# An antibody Fv against a Streptomyces helix-turn-helix transcriptional regulator

Target regulator: MTVRLQRKIRRITNTLDLANRPVTAQDLQRVTCYGPATIYPALHRLLAAGWIELVGGPRGVAAYELTARGRAAAGLDRPDVRSTS

Starting antibody: VH: DVQLQESGPSLVKPSQTLSLTCSVTGDSITSGSWSWIRKFPGNRLEYMGFVTIRGGISYNPSLKSRISITRDTSKNQYYLDLNSVTTEDTATYYCANLAGEYWGQGTLVTVSA VL: DIVLTQSPATLSVTPGNSVSLSCRASQSISDSLHWYQQKSHESPRLLIKYASESLSGIPSRFSGSGSGTDFTLSINSVETEDFGMYFCQQVFSLHFTFGGGTKLEIK

In silico complex, binder last:
């Protein structure tokens, strides 16, 4: 995986972590300022690696969130801070 | 080492439901995402759908009214149900992980009166 | 749906020669293309992922190139065990699709 791709993956995973709820591919494009040619290939890589989960089911709009494996792999392991607020 | 194996009937009558099982060994099905893929006579491959680590589902739109992919984590198995089959559903059915790294041996299902 | 067109449909080659197999996508898919080999009576085998990424256990004579719409699988010095079917798969859109395949056969 190239350094450029690693930076894109990190921005996407950071965005998913900060949202702390399911995020659509369109929302990822808006927040990261990456286009579909970057977002969709990254989503498949992350999904295939088990770092993200598909939410919304087959009839809803596809949205994504980090898994525990994804947080560990991206160096984002931390307690769920929402439970304290 | 991860291994997948399809099982189920080899002959199904038209209008019935085709039901297949994929048994996964060497890894937990909750540690990966798992697919069904079929190959028709004439060497055409079709991606049918997949189930994710936490049970999320994606289906091929041409099948979405007839297909169901489910799993049983206690048995480390996932399943394909395809409703209202016709002879056009005759194919070799494969289970595989989402990344395409591990495949079952395939099982031929013939739909015939 | 993203249509993948593989050419040629059949490619005859003498062992020892090099070949290139083509896969063309109906729209840009960036690098989101996988290559599989399927020999008679076997399951598909992943050869190349994401257009050009190599895999452990796959002979180095297999390589992939391309991005966008035009993709190539290259086999340098074809060996007798390489004969069989080759398929491309796009993994860009959630409605993943396969190409129609290229049959690699002995000349």
């Amino acid at each position: 995986m190239t350094v450029r791709l690693q930076r894109k993956i990190r921005r996407i995973t950071n965005t998913l972590d900060l949202a702390n709820r399911p995020v659509t591919a369109q929302d990822l494009q808006r927040v990261t300022c990456y286009g579909p040619a970057t977002i969709y290939p990254a989503l498949h890589r992350l999904l295939a690696a088990g770092w993200i989960e598909l939410v919304g089911g087959p009839r809803g709009v596809a949205a994504y969130e980090l898994t525990a494996r994804g947080r560990a792999a991206a160096g984002l392991d931390r307690p769920d801070v929402r439970s304290t607020s | 080492d991860v291994q997948l194996q399809e099982s189920g009937p080899s002959l199904v009558k038209p209008s019935q439901t085709l039901s297949l099982t994929c048994s996964v060994t060497g890894d937990s099905i909750t540690s990966g995402s798992w697919s069904w893929i079929r190959k028709f006579p004439g060497n055409r491959l079709e991606y049918m759908g997949f189930v994710t680590i936490r049970g999320g589902i994606s289906y091929n739109p041409s099948l979405k009214s007839r297909i169901s992919i489910t799993r049983d984590t206690s048995k480390n198995q996932y399943y394909l149900d395809l409703n209202s089959v016709t002879t056009e559903d005759t194919a070799t059915y494969y289970c595989a992980n989402l990344a395409g790294e591990y495949w079952g041996q395939g099982t031929l299902v013939t739909v015939s009166a | 749906d993203i249509v993948l067109t593989q050419s040629p449909a059949t490619l005859s080659v003498t062992p020892g020669n090099s070949v290139s197999l083509s896969c063309r996508a109906s729209q840009s898919i960036s690098d989101s293309l996988h290559w599989y080999q399927q020999k008679s009576h076997e399951s598909p085998r992943l050869l190349i992922k994401y257009a050009s990424e190599s895999l452990s256990g796959i002979p180095s004579r297999f390589s992939g190139s391309g991005s966008g719409t035009d993709f190539t699988l290259s086999i340098n010095s074809v060996e007798t065990e390489d004969f069989g079917m080759y398929f491309c798969q796009q993994v860009f859109s959630l409605h993943f699709t396969f190409g129609g395949g290229t049959k690699l056969e002995i000349k």

The site spanned the target helix bearing Y40, P41, H44, R45 and L47, and the strands bearing E53, L54 and E65. The light chain covered much of the helix, while heavy CDR-H2 lay against the strands. Residues are numbered sequentially along each chain.

All structures and binding effects here came from computation, not experiment. Each mutant was compared with the parent, the best design up to that point.

## CDR-H2, CDR-H3 and the light chain

The first mutant, heavy R54T and L98V with light V91S, ranked far worse. In the parent, heavy R54 formed a salt bridge with target E65, heavy L98 rested on target L47, and light V91 on target H44. Shortening all three plausibly cost both charge pairing and nonpolar contact, but the mutant had no reliable pose to confirm this.

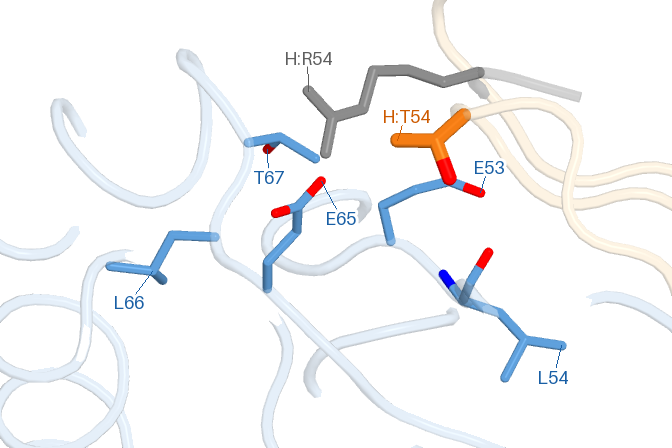
Heavy R54T overlaid on the parent's pose near target E53 and E65, with the old side chain gray, the new one orange and target residues blue. Throughout, dashed lines are the polar contacts of just the one model drawn; the text goes by what most predictions agree on, which may be fewer bonds.

Heavy R54F with light D31E and H34D was predicted to be severely damaging. Phenylalanine could not preserve the salt bridge to target E65, glutamate lengthened the acid paired with target R45, and aspartate put a charge at the edge of target H44. The complex could not be modelled confidently, and the individual effects remained unresolved.

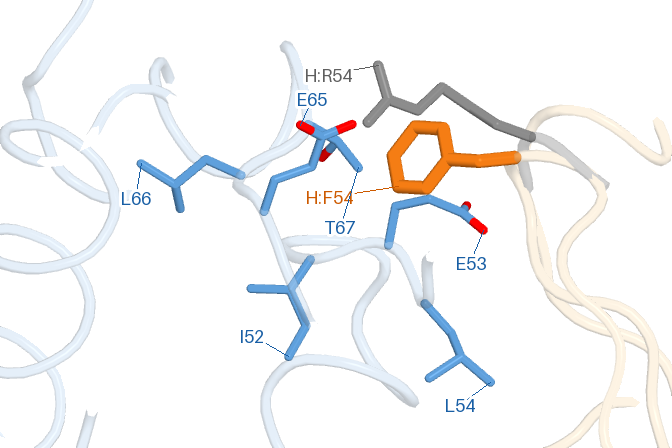
Heavy R54F overlaid on the parent's pose near target E53 and E65.

Heavy L98F alone ranked far worse. The ring kept leucine's contact with target L47 and reached A48, but light Y50 and V91 lost their hold on target H44, which light F92 and L94 engaged instead. The extra bulk apparently disturbed the fit around this histidine.

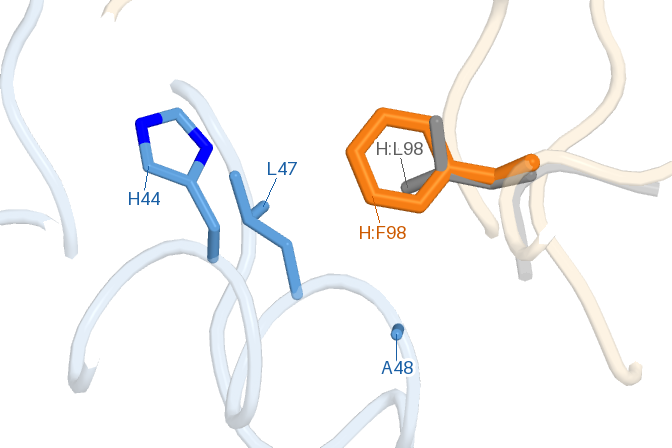
Heavy L98F beside target H44, L47 and A48.

## The CDR1 loops and their neighbours

With light S30E, predicted affinity decreased sharply. The CDR-L1 serine had hydrogen-bonded to the backbone of target A37. No dependable pose emerged for glutamate, which may have been too long, or too costly to desolvate, so close to the helix.

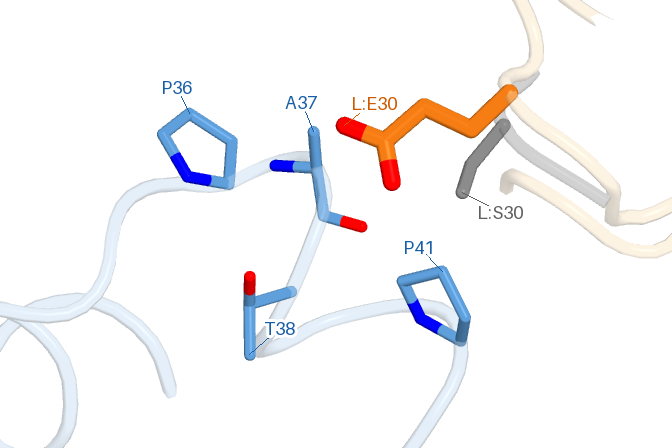
Light S30E overlaid on the parent's pose near target A37 and P41.

The combination of heavy S31I, L98M and A99G also ranked far worse. Originally, heavy S31 had bonded to target R69 through its backbone, while heavy L98 met target L47 and heavy A99 grazed target A48. Methionine and glycine might have made CDR-H3 too flexible, but without a credible pose no single cause could be identified.

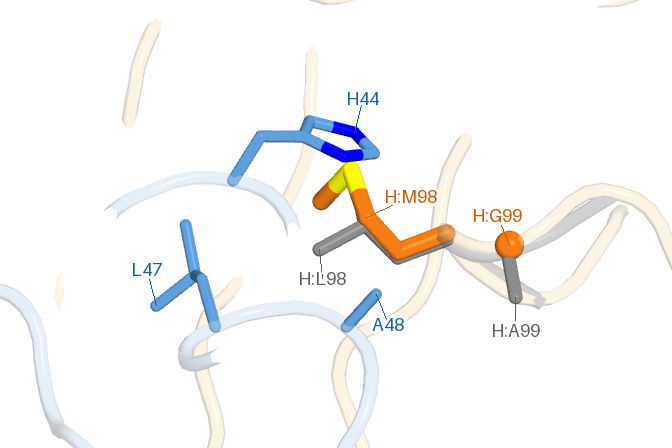
Heavy L98M and A99G overlaid on the parent's pose near target L47 and A48.

## The CDR-H2 turn and CDR-L3

Heavy G56R was predicted to impair binding severely. The glycine backbone had hydrogen-bonded to target E53, bringing the turn close to the strand. The mutant's placement was uncertain; arginine probably lacked room or disfavored the turn's conformation.

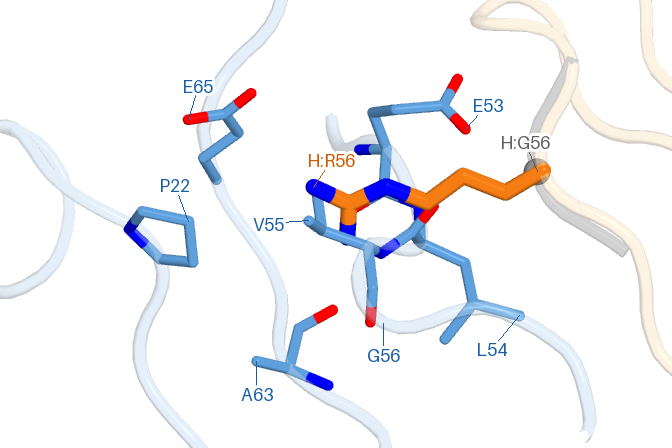
Heavy G56R overlaid on the parent's pose near target E53, L54 and V55.

A mutant carrying heavy G55N and L98F with light F92Y ranked worse. Heavy N55, like the glycine, only brushed target E53, and heavy F98 extended from target L47 to H44 and A48. Light Y92 retained contact with target Y40 and P41 and added hydrogen bonds to the backbone of P36 and A37. However, heavy F50 left target L47, and heavy I57 and Y59 left target P58. L98F was a reasonable suspect, given its result alone.

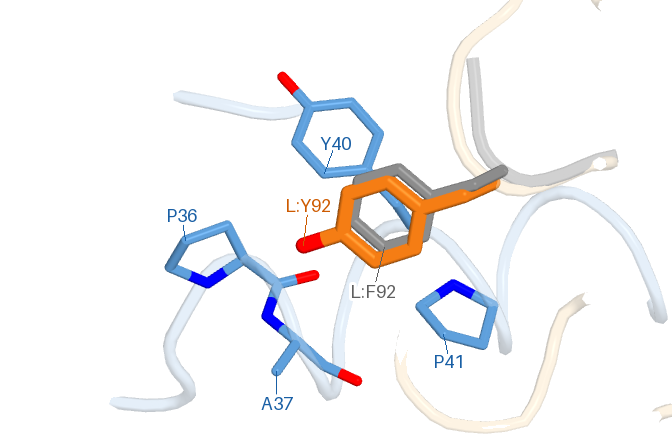
Light F92Y beside target P36, A37, Y40 and P41.

Light V91D, L94D and H95S together were predicted to bind much more weakly. Light D91 stayed against target H44 and added a backbone hydrogen bond. Light D94, replacing a leucine that skimmed target A62 and Y64, met Y40 and bonded to H44; position 95 made no lasting contact either way. Meanwhile light Y50 lost its bond to target H44, and heavy F50 and T52 lost packing against the strand. The new bonds may not have repaid the cost of partly burying the acids.

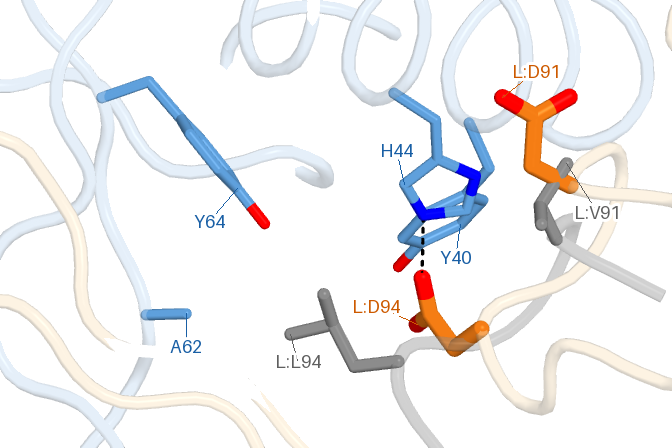
Light V91D and L94D with target Y40, H44, A62 and Y64.

## The ends of the site, near target A37 and P58

Light S30G was predicted to improve binding. Glycine gave up serine's hydrogen bond to target A37 and only lightly touched A37 and P41. Yet light Y50 gained a bond to the backbone of target R45, light F92 reached target P36, and light L94 reached target L54, although heavy I57 and Y59 withdrew from target P58. Taken with S30E, this suggested that room at position 30 mattered more than a polar contact. This mutant became the parent.

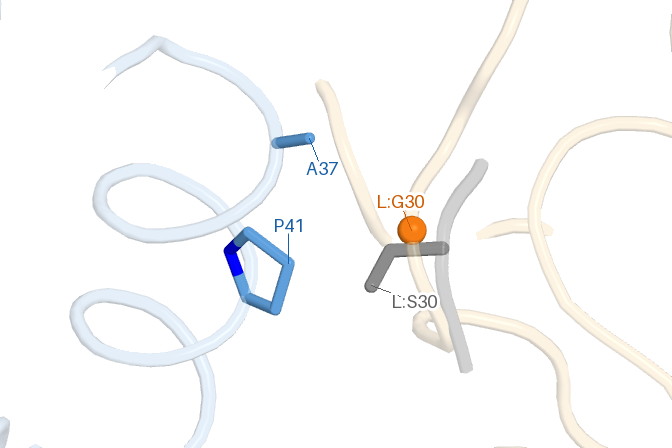
Light S30G beside target A37 and P41.

Heavy I57Y ranked worse. Isoleucine had made only glancing contact with target L54, whereas tyrosine lay against target P58. Rings often pack well with proline, but heavy T52 lost its packing against target E53, perhaps the more valuable contact.

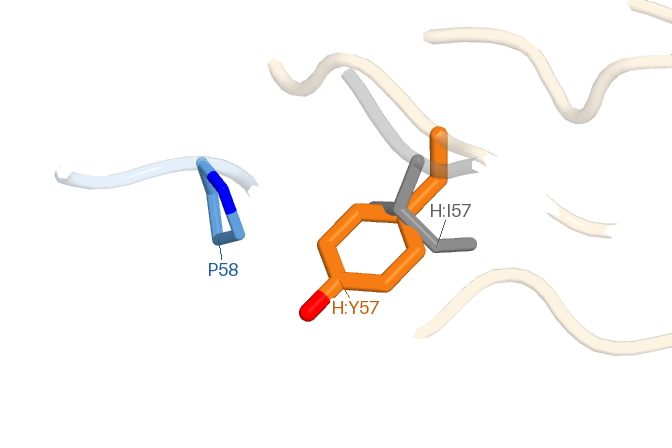
Heavy I57Y beside target P58.

Predicted affinity fell steeply with heavy I53D and I57A plus light S32N. Heavy I53 had nestled against target G50 and T67; aspartate instead sat near the like charge of target E53. The pose shifted, heavy T52 and G56 lost their hydrogen bonds to that glutamate, and light Y50 lost its bond to target H44. Heavy A57 found target P58 and the backbone of target G56, while light N32 held target P41 more loosely than serine had. Repulsion was a plausible contributor, though it was not tested alone.

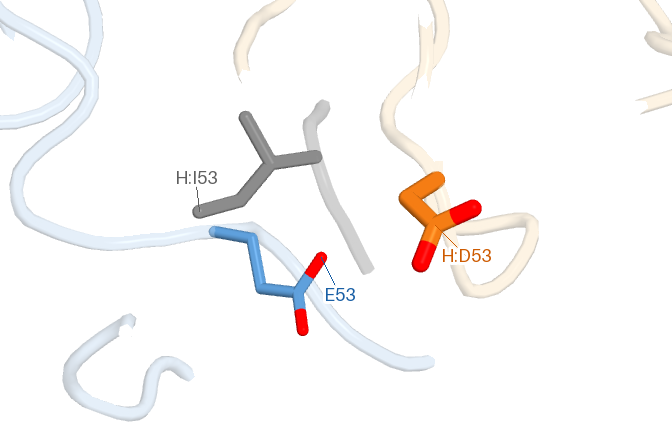
Heavy I53D near target E53, with the parent overlaid on the new pose.

## Around target P41

Light F92Y on its own was predicted to be tolerated, ranking about level with the parent, which was retained. Tyrosine kept the contacts with target Y40 and P41 but lost P36, and the hydrogen bonds seen in the earlier combination did not appear. The ring seemed to be the useful part.

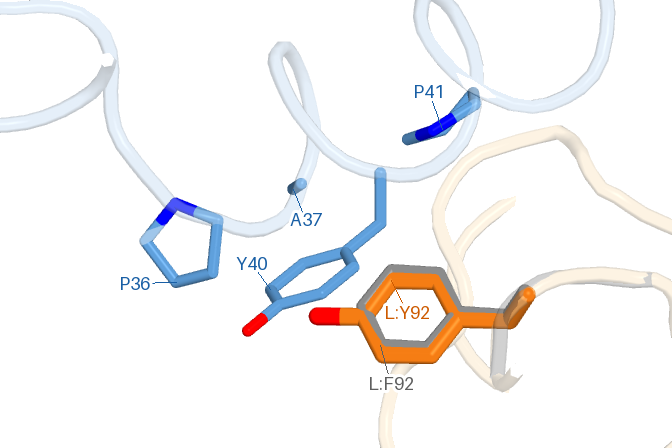
Light F92Y with target P36, A37, Y40 and P41.

Light S32H ranked far worse. Serine had sat directly against target P41, and an imidazole probably could not fit there, although no trustworthy pose was available to show it.

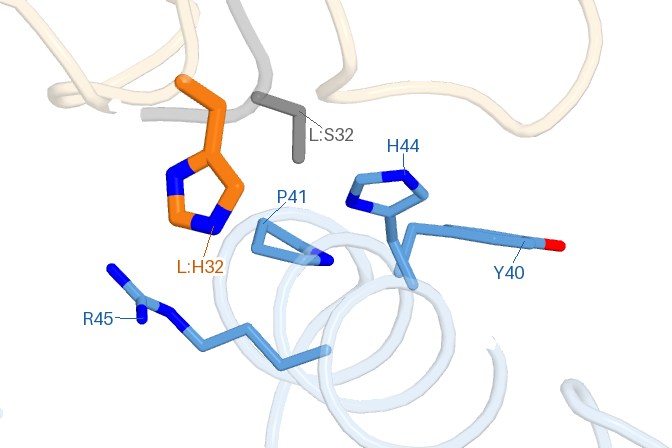
Light S32H overlaid on the parent's pose near target Y40, P41, H44 and R45.

## The strand face

Heavy R54S was predicted to bind more weakly. Serine preserved the backbone bond to target E53 and added a side-chain bond, but the salt bridge to target E65 was gone. Heavy Y59 regained target P58, while light Y50 lost its bond to the backbone of target R45. As with threonine and phenylalanine in the earlier combinations, a neutral residue appeared a poor substitute beside these glutamates.

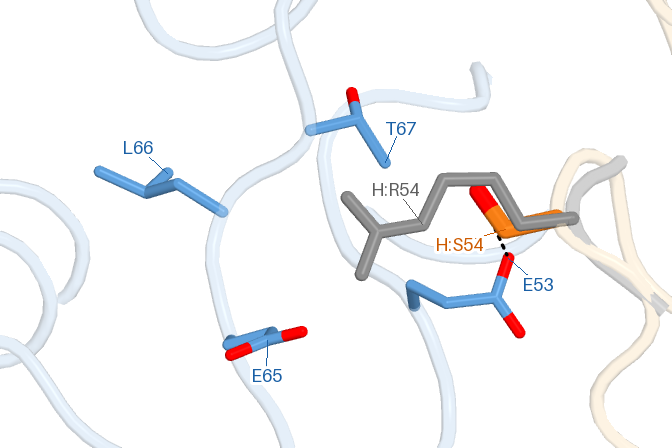
Heavy R54S beside target E53 and E65.

Light L94P was predicted to be strongly damaging. Leucine had reached target L54, whereas proline merely grazed target Y64. Heavy F50 also lost target L47, and renewed contact of heavy I57 and Y59 with target P58 did not compensate. Proline probably left the hydrophobic patch underfilled and may have reshaped CDR-L3.

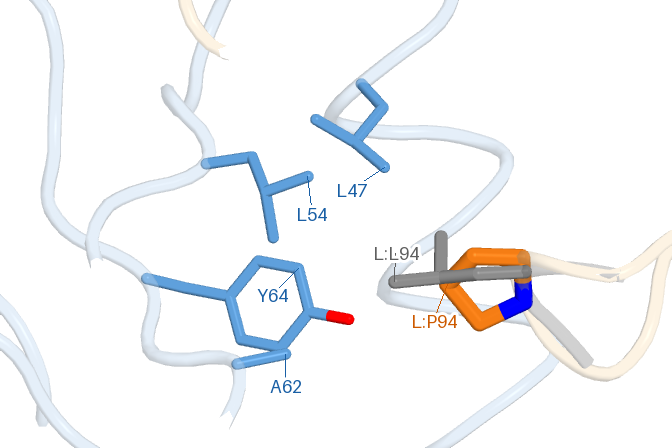
Light L94P with target L47, L54, A62 and Y64.

## The heavy-chain rim and CDR-L1

Heavy S31R, G32N and I57Y together ranked better. Heavy R31 kept the backbone bond to target R69, position 32 still had no persistent contact, and heavy Y57 just brushed target L54, as isoleucine had. These contacts did not explain the gain. I57Y alone had ranked worse, so the CDR-H1 replacements or their interplay with it presumably helped. All three were carried forward.

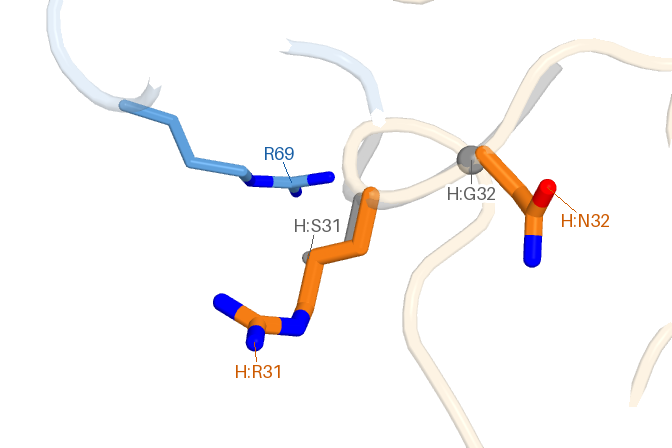
Heavy S31R and G32N near target R69.

Predicted affinity increased with light S32A. In this parent, serine made only marginal contact with target P41, whereas alanine settled against its ring. A small nonpolar group likely suited the proline better, consistent with the poor showing of histidine and of the asparagine-containing mutant. This replacement was kept.

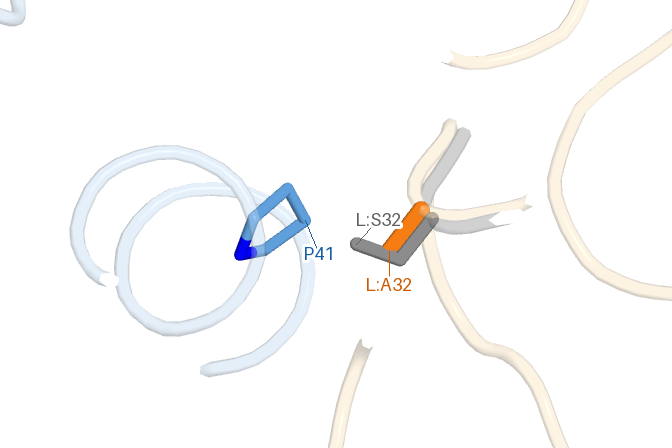
Light S32A beside target P41.

## What the target favors

The best design combined heavy S31R, G32N and I57Y with light S30G and S32A. It ranked far better than the starting antibody, and its interface was predicted with confidence.

Final antibody: VH: DVQLQESGPSLVKPSQTLSLTCSVTGDSITRNSWSWIRKFPGNRLEYMGFVTIRGGYSYNPSLKSRISITRDTSKNQYYLDLNSVTTEDTATYYCANLAGEYWGQGTLVTVSA VL: DIVLTQSPATLSVTPGNSVSLSCRASQSIGDALHWYQQKSHESPRLLIKYASESLSGIPSRFSGSGSGTDFTLSINSVETEDFGMYFCQQVFSLHFTFGGGTKLEIK

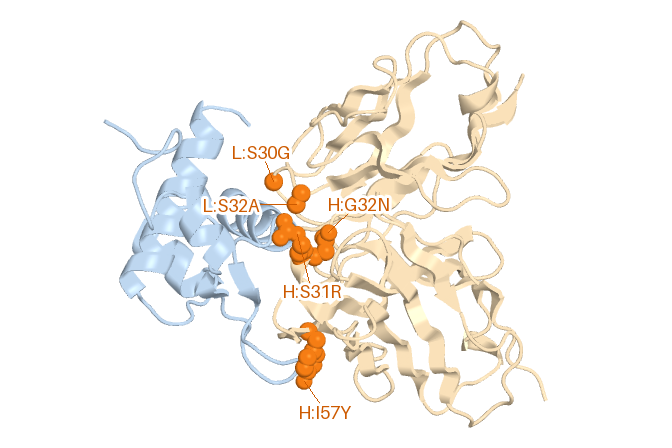
The final complex, with the target pale blue, the antibody pale orange and side chains that differ from the start as orange spheres.

Along the target helix, the predictions favored small residues in CDR-L1, namely glycine at light 30 and alanine at 32, and a ring at light 92 over target Y40 and P41. Light Y50, V91 and F96 surrounded target H44, while light D31 and E53 paired with target R45, although none of these was tested alone.

At the hydrophobic patch of target L47 and L54, the models favored leucine at heavy 98 and light 94, alongside heavy F50. On the strands, they favored heavy R54 opposite target E65 and glycine at heavy 56, with heavy T52 bonding to target E53 and a nonpolar I53 beside it. Heavy R31 and Y57, which met target R69 and P58 in the final model, were supported only in combination with N32.

The predictions argued against bulk at light 30 and 32 or heavy 56 and 98, proline at light 94, and loss of the charge at heavy 54. More tentatively, they disfavored acids at heavy 53 or in CDR-L3. New contacts were no guarantee of better predicted binding, particularly when they displaced those around target H44 and E53.